# Point mutations in a minibinder against an archaeal cysteine methyltransferase

Target, an archaeal cysteine methyltransferase or a domain of it: MSANKKQKVKEKVYFFLKKIPKGKVTTYKAIANACNISPRQVGKILSENPYYNVPCHRVVRSDGNVGGFTWEEKQNQKKKITLLKKEGVNIKGKKILNFKQVFLYP

Starting design, an 85-residue minibinder: HVNLNDWKARALHSSAQLVKDPDIKTEAQFRRRMARLKRRLVRRLIRDLRAEGSSEGRVRRLARRLRRFFRRLLEIFVRQFREVQ

Computed backbone of the complex, before any changes:
């Protein structure tokens, strides 16, 4: 994939994420499908997000597991859980309760 | 191969995260967290430059440029931090 296409895909991922409001989540798989890339590529793009108003923490796994999260240059799943709980997402352990009710397609 | 623009992008990414961190309550706390982030990234930049065999002149030059960039980030993000309070 060319450098220009890589940048366009990044912008598309961030555009879709801006639409996910507090208290809702989407998945790596859903964004990957919308952007025609792999879920692994989505994860990499999210770890490079330079925008404070793009909610990377609202992207979770399709099985309802919160998943990983890069925070201050380190993996920090606990911070992701804290952010989601503060926004009203119900989580037990690493799993989102009522996942179907809070999941949005991009 | 070390590219300073990549390091600036990483600094920007983590600084933006700090603006929205609910555990940071005051501007003084925000400034301390930004200083900690700066020290960490500068240390890692220096380590990576030395690992690829960069001269000490290049190491000092690029570290200084990243520190200067953090000064600009602090000015910008302190304002944004105040606005979201």
């Amino acid at each position: 994939m060319s450098a220009n296409k890589k940048q366009k895909v990044k912008e598309k991922v961030y555009f879709f994420l801006k639409k996910i409001p507090k208290g809702k989540v989407t998945t790596y798989k859903a964004i990957a499908n919308a952007c025609n890339i792999s879920p692994r590529q989505v994860g990499k793009i999210l770890s490079e997000n330079p925008y404070y108003n793009v909610p990377c923490h609202r992207v979770v796994r399709s099985d309802g597991n919160v998943g990983g999260f890069t925070w201050e240059e380190k993996q920090n799943q606990k911070k992701k859980i804290t952010l989601l709980k503060k926004e009203g997402v119900n989580i037990k352990g690493k799993k989102i309760l009522n996942f179907k009710q809070v999941f949005l397609y991009p | 191969h070390v590219n300073l623009n990549d390091w600036k992008a990483r600094a920007l990414h983590s600084s933006a995260q700090l603006v929205k961190d609910p555990d940071i309550k005051t501007e003084a706390q925000f400034r301390r967290r930004m200083a900690r982030l700066k020290r960490r990234l500068v240390r890692r930049l220096i380590r990576d430059l030395r690992a690829e065999g960069s001269s000490e002149g290049r190491v000092r030059r690029l570290a200084r440029r990243l520190r200067r960039f953090f000064r600009r980030l602090l000015e910008i993000f302190v304002r944004q931090f105040r606005e979201v309070q």

The site comprised target residues Leu46 to His57 and Phe69 to Lys74, both mostly loop, together with the helical residues Lys79, Leu83 and Lys86. The binder met it with helix 1, the following loop and parts of helices 2 and 3. All structures and effects reported here were predicted by a structural model and, although plausible, remain unverified by experiment. Each trial placed one mutation in the current lead, initially the starting design, and compared the two.

Trial 1. Q80H probably impaired binding. Gln80, in binder helix 3, had packed against the target's Tyr52, whereas the histidine variant could not be placed confidently on the target. A rigid ring may have fitted there less well than the flexible glutamine.

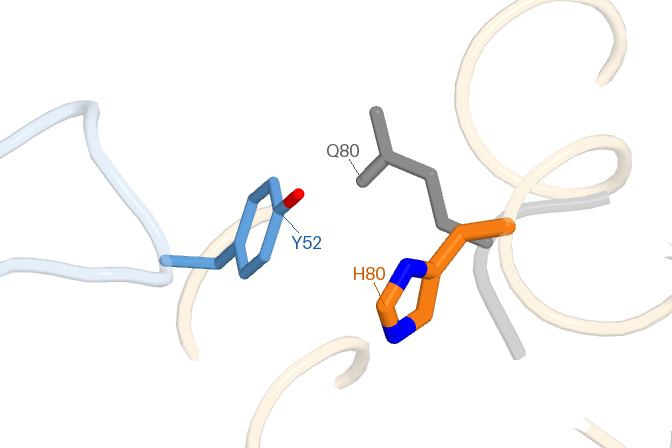
Q80H beside target Tyr52, with the old side chain in gray, the new one in orange and target residues in blue. Here and below, any dashes link polar atoms that lie close in one sampled model; the description keeps to bonds found in a majority of the models.

Trial 2. Once P22K was introduced, the predicted interaction weakened. Pro22, in the binder's loop, had rested on target Leu83 and Lys86, and the variant had no reliable binding orientation. A positive charge probably suited neither the hydrophobic leucine nor the neighboring lysine.

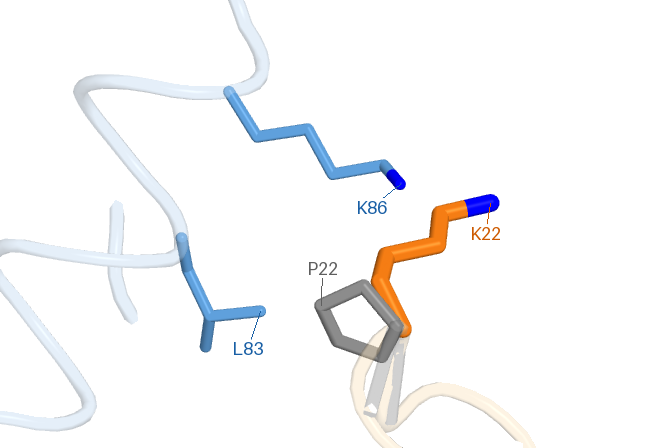
P22K near target Leu83 and Lys86, with the variant overlaid on the earlier design's pose.

Trial 3. Our calculations indicated that H13L disfavored complex formation. His13, in binder helix 1, had packed along target Ser47, Glu48 and Asn49 and hydrogen-bonded to the backbone of Ser47 and Asn49. A leucine side chain cannot form such bonds, which may explain why no dependable complex emerged.

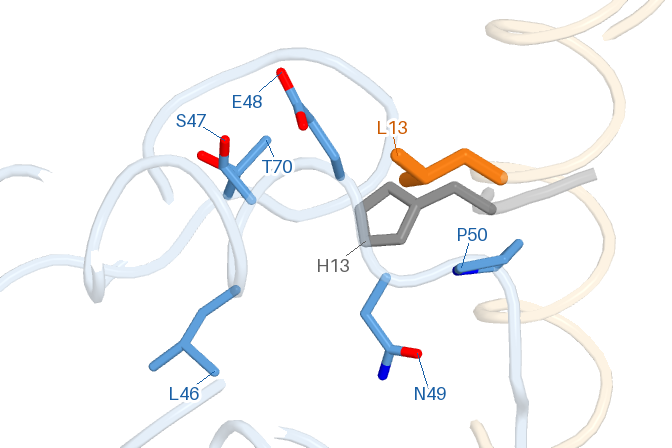
H13L with target residues Leu46 to Pro50 and Thr70.

Trial 4. D21Q was predicted to weaken binding. The binder's loop residue Asp21 had packed on target Trp71 and formed a salt bridge with Lys79, while lying close to the like-charged Glu72. With glutamine, the binder's placement became uncertain, suggesting that the attraction to Lys79 had outweighed any repulsion from Glu72.

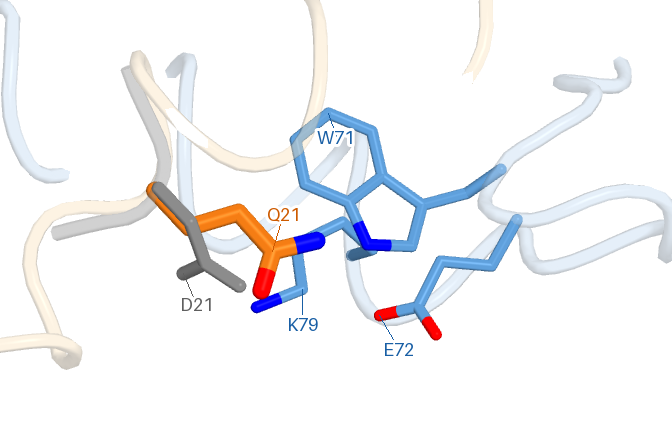
D21Q near target Trp71, Glu72 and Lys79, with the variant superimposed on the earlier design's pose.

Trial 5. The helix 1 mutation K20Q in the binder greatly strengthened predicted binding. Lys20 had hydrogen-bonded to the backbone of target Val54. Gln20 kept that bond, added bonds to the backbone of Tyr51 and Tyr52, and packed on Tyr52. An amide both donates and accepts hydrogen bonds, which probably matched this loop better than lysine, a donor only. Binder Glu83 also gained a hydrogen bond to Tyr52, while binder Ala16 lost contact with that tyrosine. The variant became the current lead.

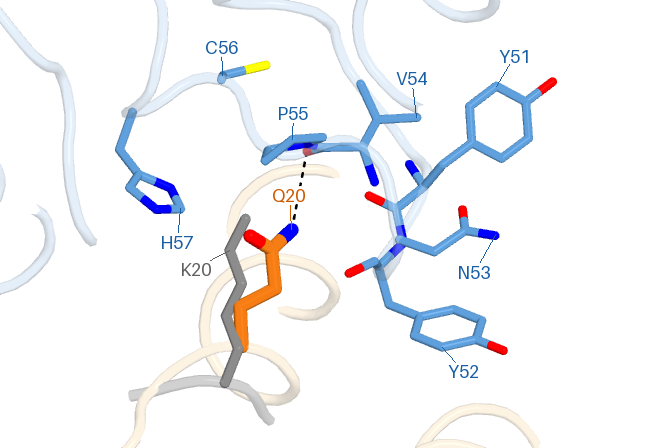
K20Q with target residues Tyr51 to His57.

Trial 6. With F30L, affinity for the target probably decreased sharply. Phe30, in binder helix 2, had made no persistent contact with the target, yet the leucine variant lacked a well-defined bound position. Interface contacts did not explain this result; the larger ring may have supported the binder's own fold.

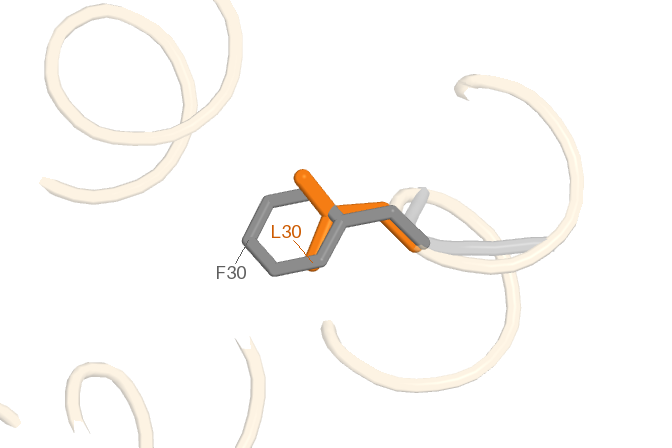
F30L overlaid on the earlier design's pose, with no target residue close enough to be drawn.

Trial 7. R33G probably impaired binding. Arg33, in binder helix 2, had formed a salt bridge with target Glu72, whereas glycine made no lasting contact. Binder Glu83 also lost its bond to target Tyr52, although Ala16 regained its packing there. The missing charge pair was a likely cause, and glycine may also have loosened the helix.

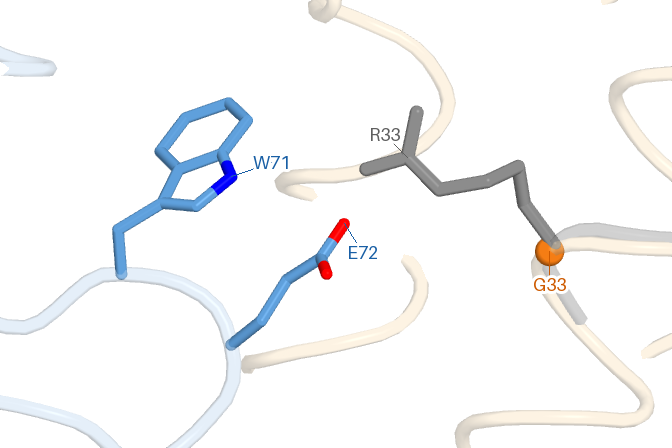
R33G near target Trp71 and Glu72.

Trial 8. Once F77R was introduced, the modelled interaction strengthened considerably. Phe77, in binder helix 3, had only grazed target Pro50 and Tyr52. Arg77 hydrogen-bonded to the backbone of Pro50, and binder Ala16 again packed on Tyr52. A long hydrogen-bond donor apparently served this position better than a ring that had little to rest on. The variant, now carrying K20Q and F77R, became the current lead.

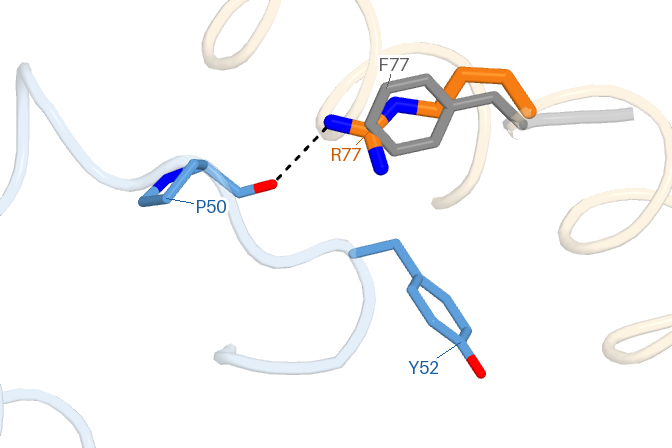
F77R beside target Pro50 and Tyr52.

Trial 9. Our calculations indicated that N5D was essentially neutral toward complex formation. Neither asparagine nor aspartate, early in binder helix 1, engaged the target consistently, so the added charge presumably had little to act on. The mutation was not retained.

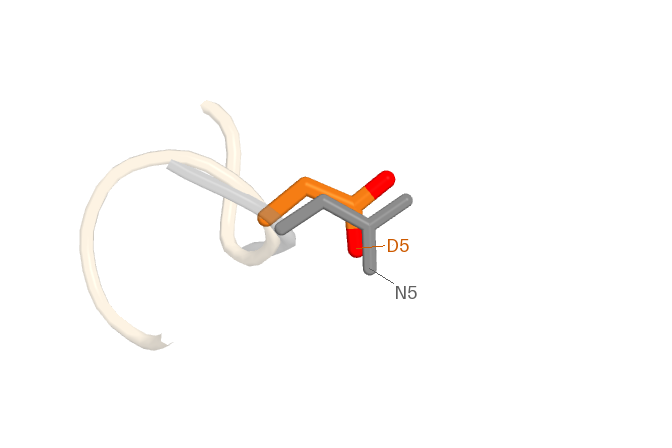
N5D, with no target residue near enough to be shown.

Trial 10. Q80F was predicted to weaken binding substantially. Like the binder's Gln80, Phe80 packed on target Tyr52. Elsewhere, binder Ala16 gained contact with target Pro50, and binder Pro22 lost contact with target Lys86. These shifts did not clearly account for so large an effect, but together with Q80H the result suggested that aromatic rings fitted poorly here.

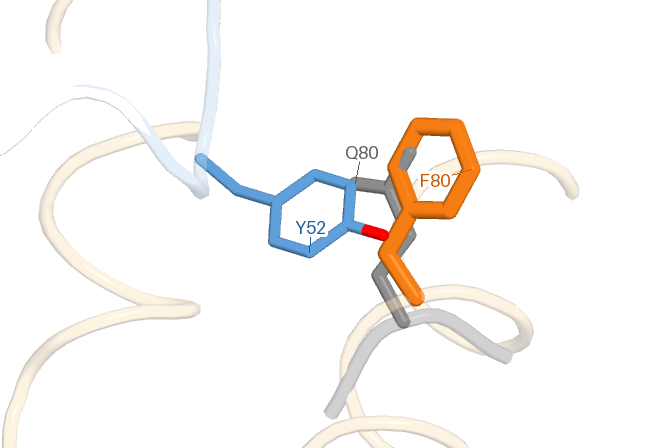
Q80F beside target Tyr52.

Trial 11. The helix 1 mutation V19D in the binder greatly weakened predicted binding. Val19 had packed on target Tyr52, and the aspartate variant yielded no trustworthy arrangement of the complex. Replacing a nonpolar contact with a carboxylate, which is costly to shield from water, was the likely cause.

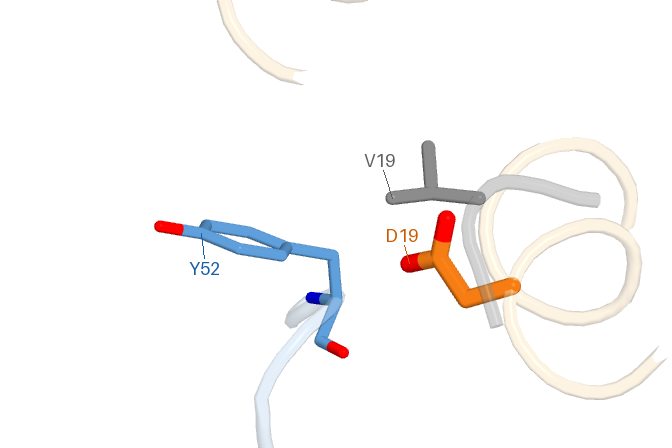
V19D near target Tyr52, with the variant laid over the earlier design's pose.

Trial 12. With A16F, affinity probably fell steeply. The methyl group of Ala16, in binder helix 1, had sat against target Tyr51 and Tyr52. The phenylalanine variant could not be positioned with confidence, suggesting that the helix lay too close to the target loop to admit a ring.

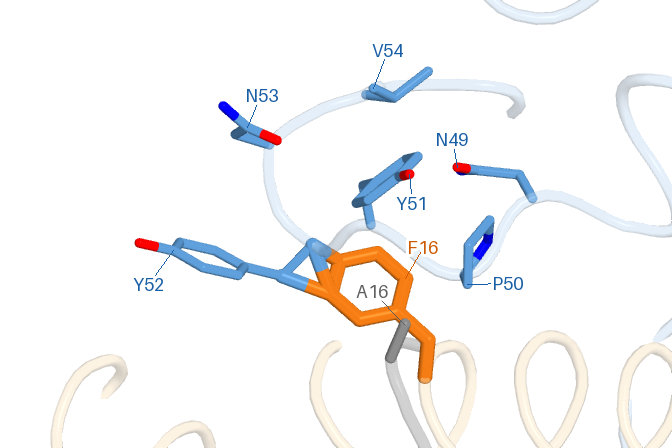
A16F with target residues Asn49 to Val54.

Trial 13. A16Y probably impaired binding severely. The snug contact of binder Ala16 with target Tyr51 and Tyr52 again gave way to an uncertain complex. Adding a hydroxyl to the ring offered no rescue, consistent with a limit on size at this position.

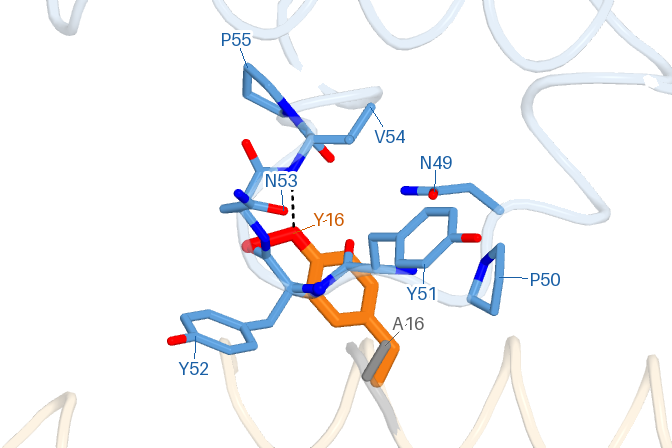
A16Y with target residues Asn49 to Pro55.

Trial 14. Once L18I was introduced, the predicted interaction strengthened. Both leucine and isoleucine, in binder helix 1, packed on target Glu72, and the only other change was that binder Ala16 no longer packed on target Tyr52. The contacts did not explain the gain, though the different branching may have subtly improved the fit. L18I joined K20Q and F77R in the current lead.

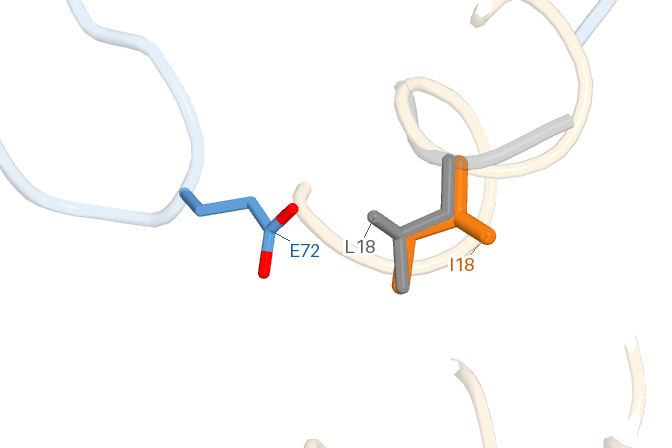
L18I beside target Glu72.

Trial 15. Our calculations indicated that Q17K strongly disfavored complex formation. Gln17, in binder helix 1, had packed on target Trp71 and hydrogen-bonded to the backbone of Thr70 and Glu72. Lys17 kept the Trp71 and Thr70 contacts and reached Phe69, but lost the bond to Glu72. Binder Arg10 also lost its salt bridge with target Glu73, and binder Ile18 its packing on Glu72. The amide had probably held this loop in register in a way that lysine could not.

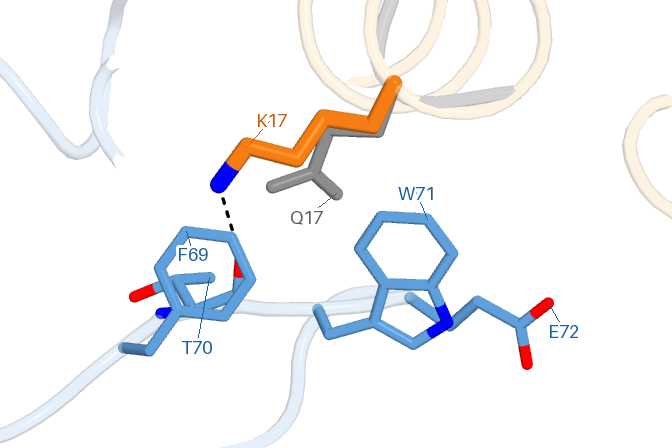
Q17K with target Phe69, Thr70, Trp71 and Glu72.

Trial 16. P22F was predicted to have little or no effect on binding. Phe22, in the binder's loop, kept proline's packing on target Leu83 and Lys86 and extended it to Glu87, without evident benefit. Alongside P22K, this suggested that nonpolar character mattered more here than proline itself. The mutation was not retained.

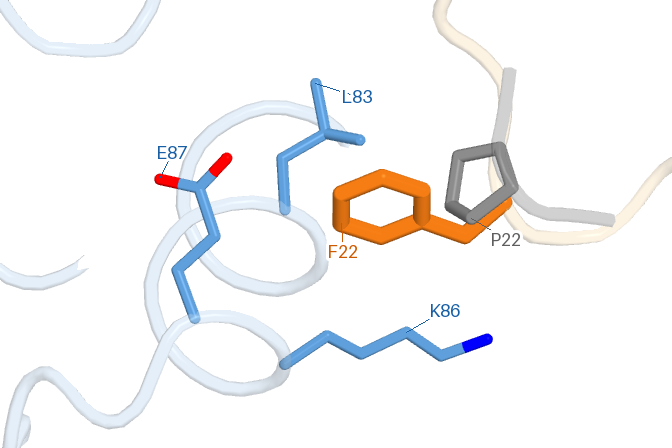
P22F with target Leu83, Lys86 and Glu87.

The best design carried L18I, K20Q and F77R and was predicted to bind far better than the starting design, through a confidently modelled interface.

Final design: HVNLNDWKARALHSSAQIVQDPDIKTEAQFRRRMARLKRRLVRRLIRDLRAEGSSEGRVRRLARRLRRFFRRLLEIRVRQFREVQ

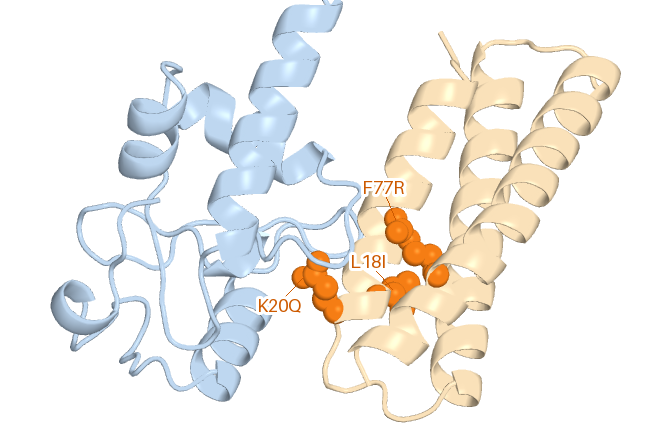
The final complex, with the target in pale blue, the binder in pale orange and the side chains that differ from the start as orange spheres.

Overall, the predictions favored polar side chains that hydrogen-bonded to the target's exposed backbone. In the binder, these were His13 at target Ser47, Gln17 at Thr70 and Glu72, Gln20 at Tyr51, Tyr52 and Val54, and Arg77 at Pro50. Glutamine was much preferred to lysine at both positions 17 and 20.

Around target Tyr51 and Tyr52, the predictions favored a small residue at binder position 16, a nonpolar one at 19, and glutamine over histidine or phenylalanine at 80. Isoleucine was preferred to leucine at 18, and either proline or phenylalanine served at 22. Complementary charges completed the modelled interface: binder Asp21 paired with target Lys79 and Arg33 with Glu72, supported by the untested Asp23, Arg10, Arg40 and Arg44.

The predictions argued against aromatic rings at binder positions 16 and 80, a negative charge at 19, a positive charge at 22, and removal of the hydrogen bonds at 13 or the salt bridges at 21 and 33. They also favored keeping Phe30, even though it lay away from the target.